# Editing an antibody Fv against a Methylobacterium TIGR03809 family protein

The site on this Methylobacterium TIGR03809 family protein poses a mixed chemical problem: exposed aliphatic and aromatic side chains lie among arginines, across helices and a glycine-containing loop. A binder has to cover the greasy surface while accommodating the charges around it.

Target sequence: MDIERLAETESTLSITDRLWRAEMRKVFGSDGVLLHGFGAERQGAPGTRLRTAFEARRSAIAAWRHVRRPAA

Starting Fv: VH: EVQLVESGGGLVKPGGSLRLSCAASGFTISSYHMHWVRQAPGKGLEWVSSIFRDGTTIYYADSVKGRFTISRDNSGNSLFLQMNSLRVEDTAVYYCARSEKYDGSSYYYYLMDNWGQGTLVTVSS VL: QSVLTQTPSASGTPGQRVTISCSGSRSNIGDSYVYWFQQFPGAAPQLLIYRNNKRQSGVPARFSGSKSDTSASLAISGLRSEDEAHYYCAALDLIFEEVVFGGGTKVTVL

Backbone model:
């Protein structure tokens, strides 16, 4: 496992998750993550800041999961 | 009376395929999110997959992604799980369950408020 | 797949209070509702507590749920012999995009 790469992906995930949560609260209110964070509306409408934050977070999750996968 | 009845379990060799069905009665599945949950003999509950009532929001456990496909037939009031490339680790009782969505969201209000009795899948050489 | 951490067993005599803990992370228990399931031997699980602390229809008032930070708790006050079962916590995980169960707690009535 590449420990430096793991640290990078954890940092990116932390940042993008925080931003996505902020956008969720702006769009849906203070309970936005609780009520809307699991389902289609978590991604926001095309062209919005929420969509941009969602896409960045999704990419960060994918990168972080990849680094954590055990070698075959 | 709300009922869910699973079928299609059986003995299959590693690498084989099996299709599970879940027939619903006493309610229409079109209004509900649906789930598959499995339990290996003597072990705890493990979530497998969910399909939302919209038919397009679908989630899979990492352990089954690319091998299992969840689907629903609302007109036939049924849920399905196509299981391909089966492994010994897939041996379990498979339960079908429903969830009611929370008003104003796609989130669960009740999570798995009704379950079937399960169907046994055994993957063994 | 993520697993919420539960102690494997708990026990008490009739009339005692038993508490079951369930530990997770921000992405699951921290961010989403906690649910509790009861499973008797040979039977399917049944929903007991929904949305952290609300009892499902027909569940006695001696069952109560709570949540604080990334942990949840199920308490059975006035333990009865019919409460002997396995208990599972569950939550959505917003990072892994999955439903996560705890490993289960076997409650034994002495």
């Amino acid at each position: 496992m590449d420990i430096e790469r793991l640290a990078e992906t954890e940092s990116t995930l932390s940042i993008t998750d925080r931003l996505w949560r902020a956008e969720m609260r702006k769009v849906f209110g203070s309970d936005g993550v609780l009520l809307h964070g699991f389902g289609a509306e978590r991604q926001g409408a095309p062209g919005t800041r929420l969509r941009t934050a969602f896409e960045a977070r999704r990419s960060a999750i994918a990168a972080w999961r990849h680094v954590r996968r055990p070698a075959a | 009376e709300v009922q869910l009845v699973e079928s299609g379990g059986g003995l299959v060799k590693p690498g084989g395929s099996l299709r599970l069905s879940c027939a619903a009665s006493g309610f229409t599945i079109s209004s509900y999110h649906m789930h598959w949950v499995r339990q290996a003999p003597g072990k705890g509950l493990e979530w497998v997959s969910s399909i939302f009532r919209d038919g397009t929001t679908i989630y899979y456990a990492d352990s089954v992604k690319g091998r299992f496909t969840i689907s629903r037939d609302n007109s036939g009031n049924s849920l399905f799980l196509q299981m391909n490339s089966l492994r010994v680790e897939d041996t379990a009782v498979y339960y079908c369950a429903r969830s009611e969505k929370y008003d104003g969201s796609s989130y669960y209000y009740y999570l798995m408020d009704n379950w079937g009795q399960g169907t046994l899948v055994t993957v063994s050489s | 797949q993520s697993v919420l951490t539960q102690t494997p067993s708990a026990s008490g005599t009739p009339g005692q209070r038993v508490t079951i803990s369930c530990s997770g992370s921000r992405s699951n228990i921290g961010d989403s509702y906690v649910y509790w399931f009861q499973q008797f031997p040979g039977a399917a699980p049944q929903l007991l507590i929904y949305r952290n602390n609300k009892r499902q229809s027909g569940v006695p008032a001696r069952f109560s749920g709570s949540k604080s930070d990334t942990s949840a708790s199920l308490a059975i006050s006035g333990l009865r012999s019919e409460d002997e079962a396995h208990y599972y916590c569950a939550a959505l995980d917003l990072i892994f995009e999955e439903v996560v169960f705890g490993g289960g707690t076997k409650v034994t009535v002495l």

All structures and binding outcomes here come from prediction, not measurement. Numbering is sequential along each chain and follows no antibody scheme. Each mutant is built on the parent, the best design so far, and its edits carry forward only if it improves on that parent.

## Light-chain D31->Y/L92->Y

D31 in CDR-L1 forms a salt bridge with target R21, and L92 in CDR-L3 rests against target F38. All told, this mutant is predicted to bind much more weakly. Y31 hydrogen-bonds to target D17 and lies against R21, while Y92 still meets F38. Losing the charge pair may matter, as may the bulk at 92.

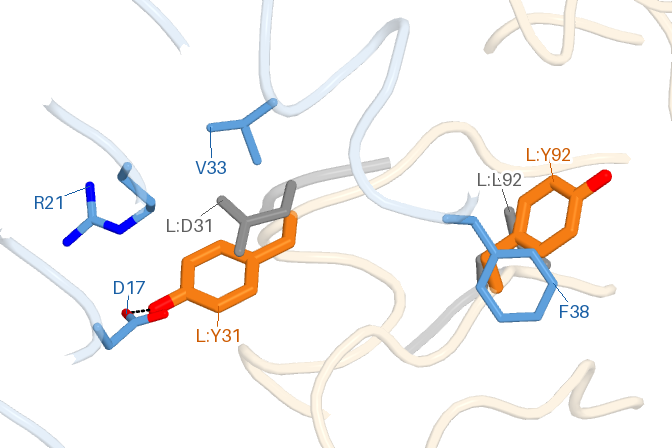
Light-chain D31->Y/L92->Y near target D17, R21 and F38, with old side chains gray, new ones orange and target residues blue. Only one of the repeated predictions is pictured each time, with dashes for its possible hydrogen bonds; only those that persist from model to model count as bonds in the text.

## Heavy-chain T57->L / light-chain E98->V

T57 in CDR-H2 grazes target G39 and A40, and E98 in CDR-L3 grazes target F38. The short version for this pair: worse predicted binding. L57 settles against A40 and V98 stays marginal, but light-chain I95 loses target I61, suggesting an unhelpful shift in CDR-L3.

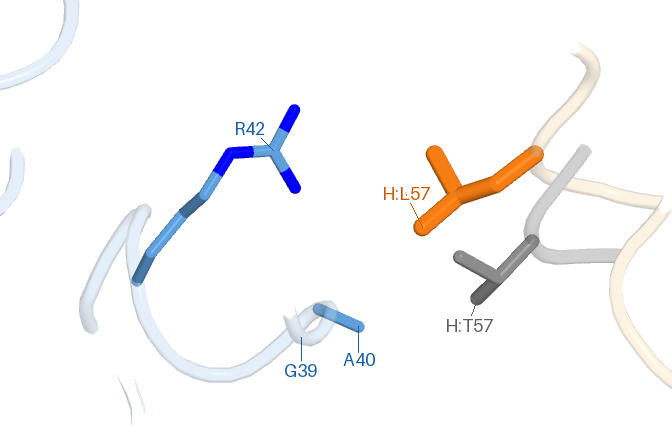
Heavy-chain T57->L near target G39, A40 and R42.

## Light-chain L92->P/F96->L

In CDR-L3, L92 contacts target F38, and F96 covers target W64 and R65. The mutant's computed affinity, set against the parent, comes out ahead, and both edits carry forward.

P92 keeps F38, while L96 keeps W64 and hydrogen-bonds to R65 through its backbone. Heavy-chain contacts also rearrange: Y108 and Y109, for example, reach target L34 and F38, while Y102 leaves target L35. Proline may steady the loop and leucine may let its backbone approach, but neither edit is tested alone.

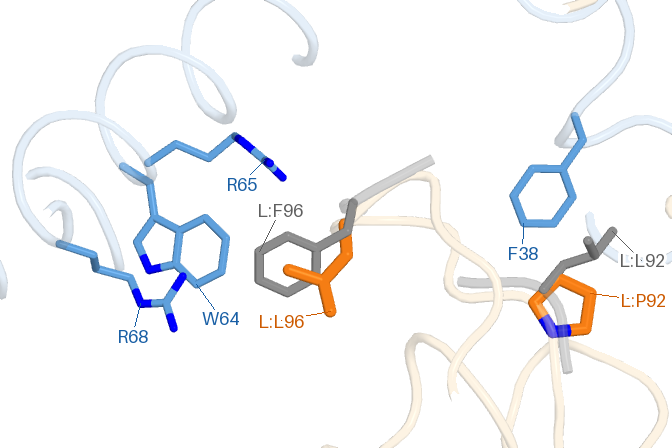
Light-chain L92->P/F96->L near target F38, W64 and R65.

## Heavy-chain T56->D/Y107->S

T56 in CDR-H2 has no persistent target contact, while Y107 in CDR-H3 lies against target G39 and E41. In the prediction, the pair appears to improve binding, and both edits join the parent. D56 makes no lasting contact either, and S107 only brushes target L35. The contacts do not explain the gain, though added negative charge could suit this arginine-rich site.

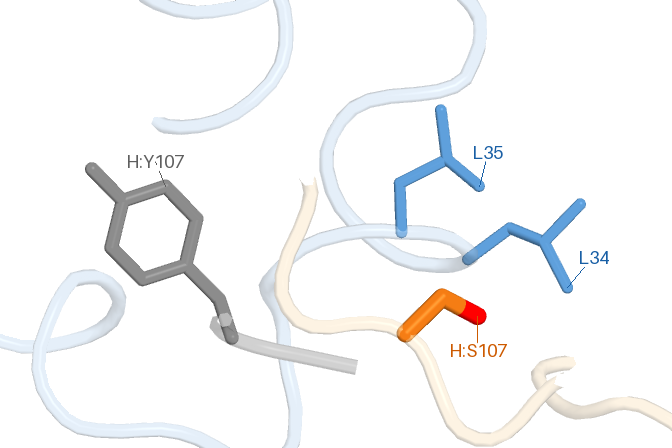
Heavy-chain Y107->S near target L34 and L35, with the old binder laid onto the new pose.

## Light-chain L94->G/L96->Q

L94 in CDR-L3 covers target G37 and F38, and L96 meets target W64. Their backbones hydrogen-bond to target R57 and R65, respectively. With these edits, the binder is expected to bind less tightly.

Both backbone bonds survive and Q96 still meets W64, but G94 covers nothing, a plausible cost. Target R65 also trades its salt bridge with heavy-chain D62 for one with light-chain E97.

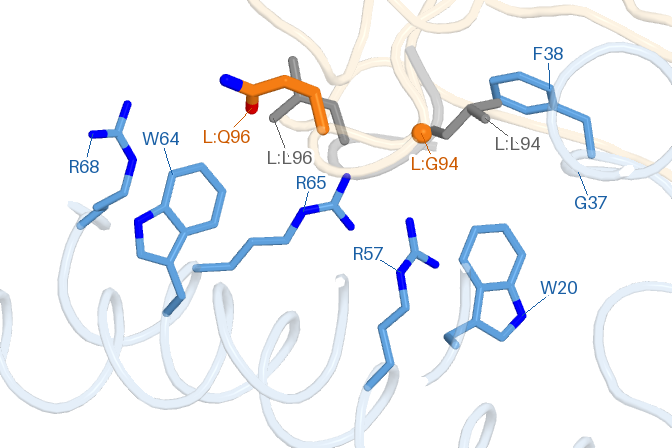
Light-chain L94->G/L96->Q near target G37, F38, R57, W64 and R65.

## Light-chain Y33->V/D93->P

Y33 in CDR-L1 leans on target L34, and D93 in CDR-L3 skims target F38. After these edits, the predicted affinity is far lower. No reliable bound arrangement emerges, so contacts offer no explanation. A second consecutive proline might distort CDR-L3, or valine might be too short.

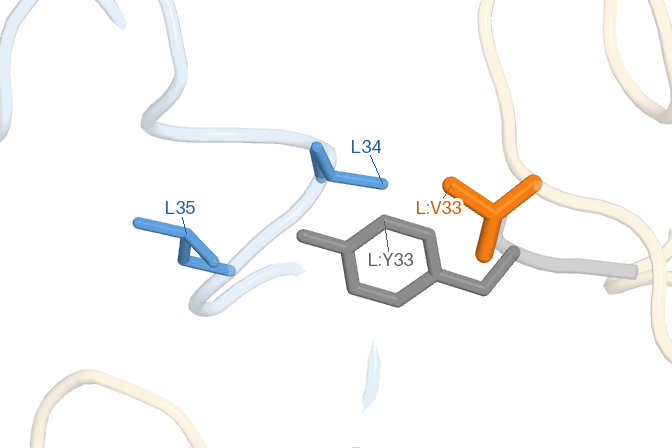
Light-chain Y33->V near target L34 and L35, laid onto the parent's pose.

## Heavy-chain Y59->W / light-chain P92->L

Y59 in CDR-H2 contacts target F38 and R42 and hydrogen-bonds to the arginine. P92 also touches F38. All told, the modelled mutant binds far more weakly.

L92 retains F38 and light-chain L94 gains target W20, but W59 disengages and heavy-chain F52 loses F38. Tryptophan, larger and lacking the hydroxyl, probably fits poorly, though removing the proline may contribute.

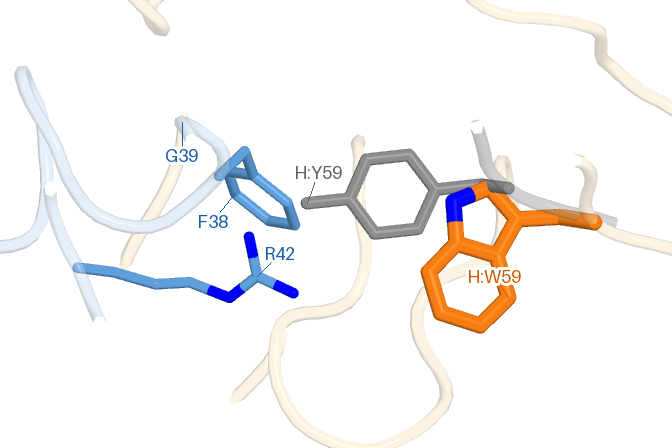
Heavy-chain Y59->W near target F38, G39 and R42.

## Heavy-chain S107->K / light-chain Y33->R

S107 brushes target L35, and Y33 sits against target L34. The short version for these edits: much worse predicted binding. K107 gains a salt bridge with target E41, while R33 hardly reaches L34. Lost hydrophobic contact and two more positive charges near a basic site may outweigh the new bridge.

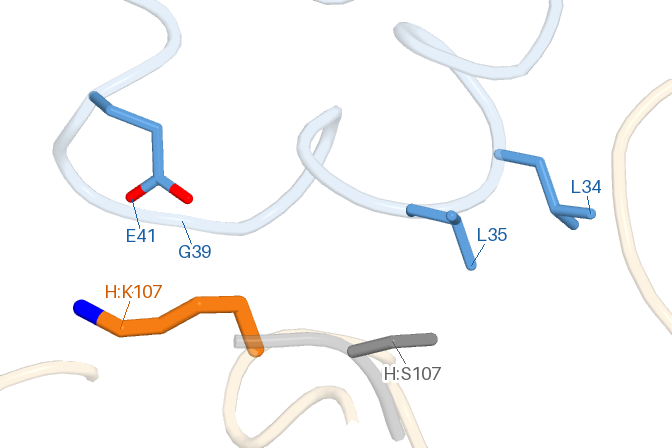
Heavy-chain S107->K near target L35, G39 and E41.

## Heavy-chain S107->Y / light-chain Y33->F

The parent's S107 has only a glancing contact with target L35, and Y33 covers target L34. Against the parent, the computed affinity comes out far behind. F33 preserves the L34 contact, and Y107 skims target L35, G39 and E41. Restored bulk at 107 or the missing hydroxyl at 33 could be responsible, and the contacts do not settle which.

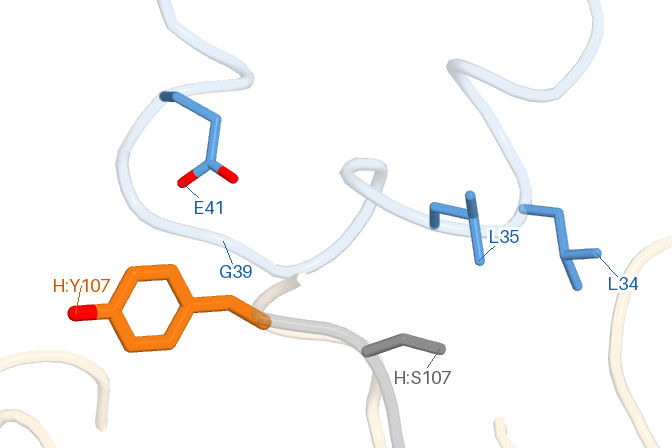
Heavy-chain S107->Y near target L35, G39 and E41.

## Heavy-chain S105->A/Y109->I

Neither of these CDR-H3 residues consistently touches the target in the parent. The pair appears to impair modelled binding. A105 now meets target L35 and I109 meets target F38, so the added contacts leave the decline unexplained.

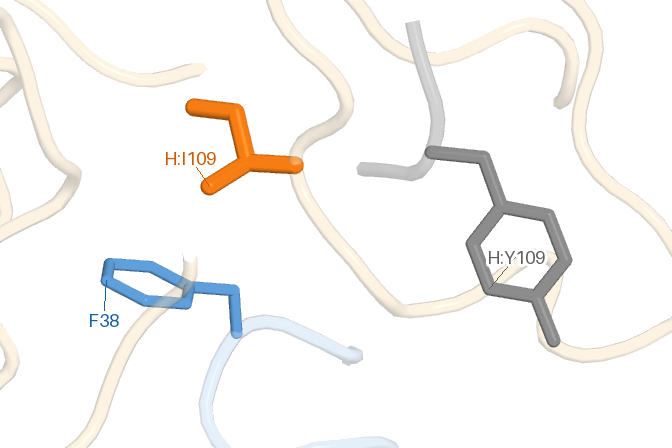
Heavy-chain Y109->I near target F38, with the old binder laid onto the new pose.

## Light-chain L94->A/V99->L

L94 covers target G37 and F38, and V99, also in CDR-L3, touches F38. With this pair, the binder is expected to bind much less tightly.

A94 keeps F38 and its backbone bond to target R57 but loses G37, and L99 disengages. Heavy-chain S106 gains hydrogen bonds to the backbone of target L35, which apparently cannot offset thinner coverage around F38.

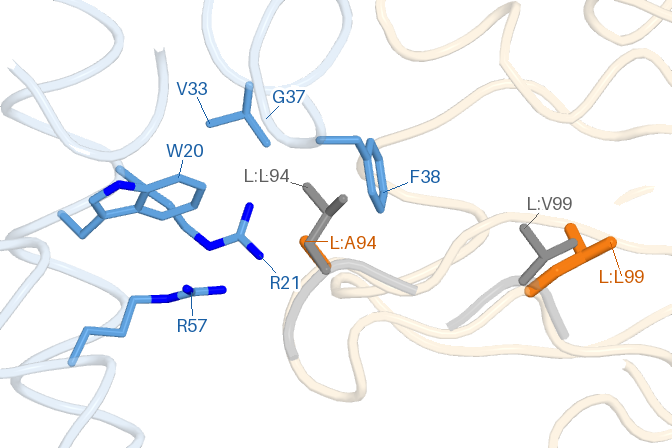
Light-chain L94->A/V99->L near target G37, F38 and R57.

## Light-chain E98->L/V99->M

In this parent E98 forms a salt bridge with target R65, and V99 contacts target F38. After the edits, the computed affinity is much lower. Both contacts vanish and heavy-chain Y59 loses F38, although heavy-chain S106 bonds to the backbone of target L35. Losing charge pairing and hydrophobic contact together is the likely cause.

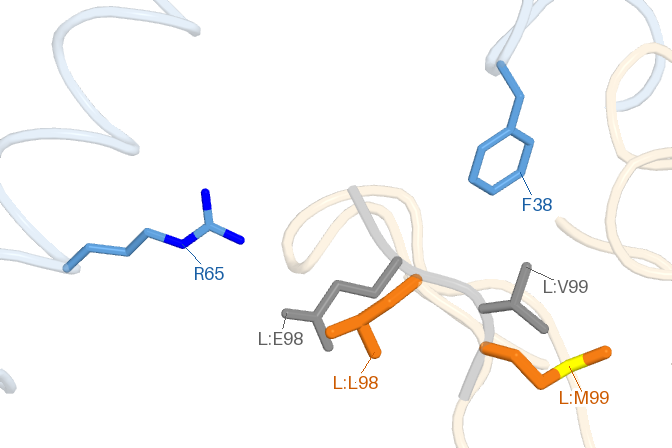
Light-chain E98->L/V99->M near target F38 and R65.

## Heavy-chain S105->G / light-chain Y33->E

S105 has no stable partner on the target, and Y33 rests on target L34. All told, this mutant is predicted to bind more weakly. G105 stays unengaged and E33 keeps L34, while heavy-chain Y109 and light-chain D31 add packing with target G39 and R21, respectively. A carboxylate may be a poorer neighbour for leucine than a ring is, and glycine may loosen CDR-H3.

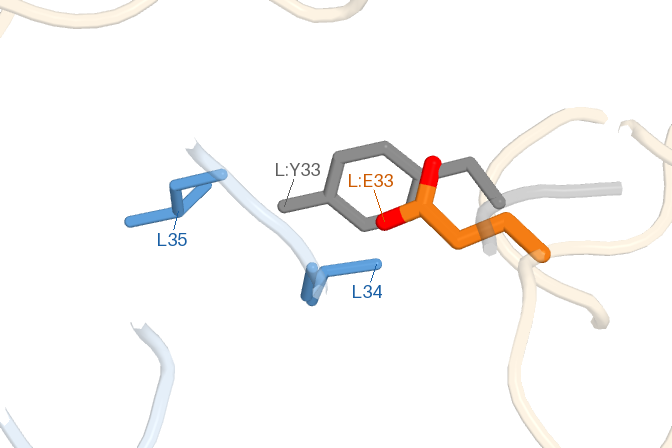
Light-chain Y33->E near target L34 and L35.

## Heavy-chain S106->N / light-chain E98->D

S106 in CDR-H3 grazes target L35, and E98 pairs with target R65. The short version here: far worse predicted binding. Neither new residue holds a target contact. Aspartate keeps the charge but is one methylene shorter, probably too short for the salt bridge.

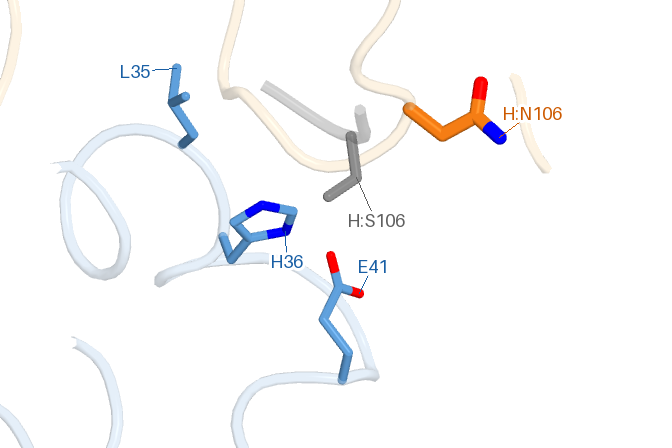
Heavy-chain S106->N near target L35, H36 and E41.

## Light-chain E97->Q/V99->T

E97 in CDR-L3 forms a salt bridge with target R42, and V99 sits against target F38. Set against the parent, the modelled affinity falls far behind. Q97 merely brushes target I61 and R65, and T99 loses F38. Both edits roughly preserve shape, which points to the loss of charge at 97, of hydrophobicity at 99, or both.

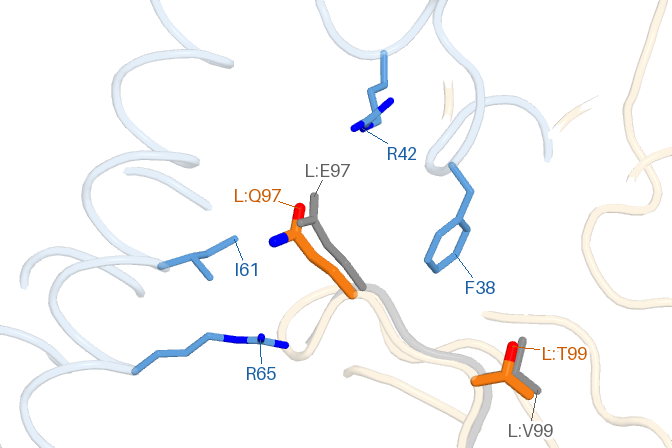
Light-chain E97->Q/V99->T near target F38, R42, I61 and R65.

## Heavy-chain Y59->V / light-chain L96->D

Y59 engages target F38 and R42, while L96 contacts target W64 and bonds to R65 through its backbone. These edits appear to impair predicted binding severely. The mutant cannot be placed on the target with confidence. Plausibly, valine lacks tyrosine's reach and hydroxyl, and aspartate is costly to bury against tryptophan.

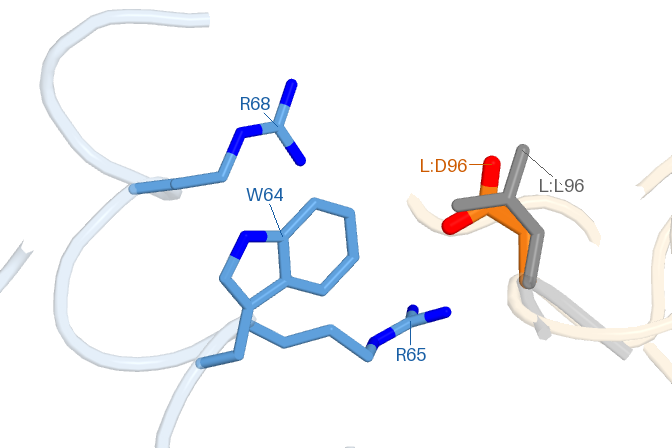
Light-chain L96->D near target W64, R65 and R68.

## Heavy-chain S107->P / light-chain L94->P

S107 skims target L35, while L94 covers target G37 and F38 and makes a backbone hydrogen bond to R57. With both prolines, the binder is expected to bind far less tightly. The predicted complex is too uncertain to read contacts from. Proline restricts the backbone and removes its amide hydrogen, which could disrupt either loop.

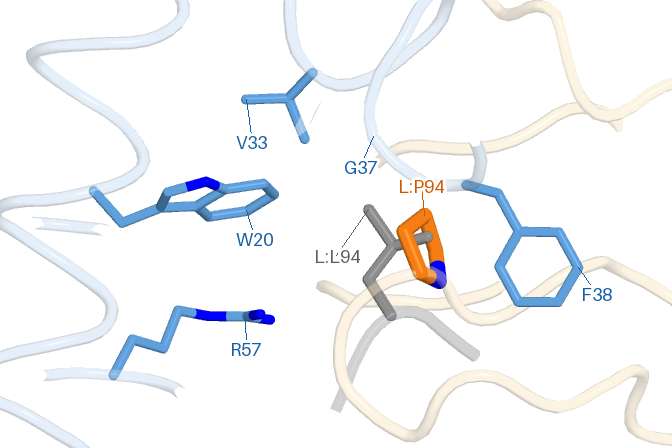
Light-chain L94->P near target G37, F38 and R57, laid onto the parent's pose.

## Light-chain Y33->Q/I95->L

Y33 touches target L34, and I95 in CDR-L3 spans target L13 and W64. After these edits, the predicted affinity is lower. Q33 keeps L34 and heavy-chain S105 gains a bond to the backbone of target L35, but L95 reaches only L13. Isoleucine's branching may suit W64 better, and the lost ring at 33 may also count.

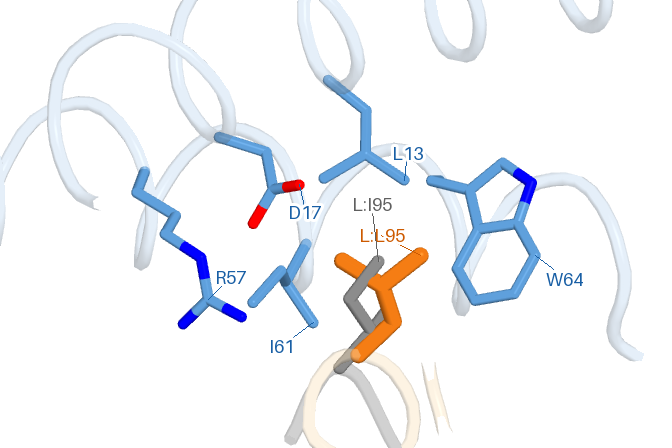
Light-chain I95->L near target L13, I61 and W64.

## Light-chain L92->P/F96->L with heavy-chain T56->D/Y107->S

The best design overall carries these four edits. It is predicted to bind far better than the starting Fv, with a confidently modelled interface.

Final Fv: VH: EVQLVESGGGLVKPGGSLRLSCAASGFTISSYHMHWVRQAPGKGLEWVSSIFRDGDTIYYADSVKGRFTISRDNSGNSLFLQMNSLRVEDTAVYYCARSEKYDGSSSYYYLMDNWGQGTLVTVSS VL: QSVLTQTPSASGTPGQRVTISCSGSRSNIGDSYVYWFQQFPGAAPQLLIYRNNKRQSGVPARFSGSKSDTSASLAISGLRSEDEAHYYCAAPDLILEEVVFGGGTKVTVL

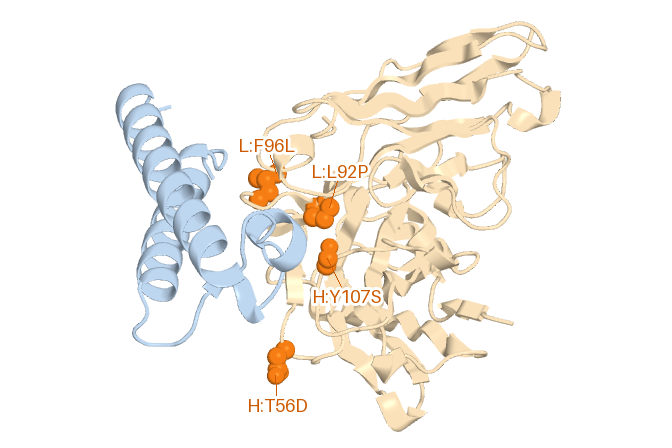
The whole final complex, with the target pale blue, the binder pale orange and the changed side chains as orange spheres.

## What the target wants from a binder

The predictions favor hydrophobic cover around target F38, flanked by acids that reach the arginines. Because edits come in pairs, preferences at single positions are inferences.

CDR-L3 carries most of the interface. Light-chain P92, L94 and V99 surround target F38 together with heavy-chain F52 and Y59. Aliphatic light-chain I95 and L96 suit target W64, and light-chain Y33 suits target L34. Light-chain D31, E97 and E98 pair with target R21, R42 and R65, respectively, and heavy-chain framework D62 pairs with R65 and R69. Small, polar serine is favored at heavy-chain 107.

The predictions disfavor replacing light-chain Y33 or heavy-chain Y59, shrinking light-chain L94, making light-chain V99 larger or polar, and neutralizing or shortening the paired light-chain acids. Proline is favored at light-chain 92, but not in the mutants carrying it at 93 or 94. Extra CDR-H3 contacts do not appear to repay losses around target F38 and the arginines.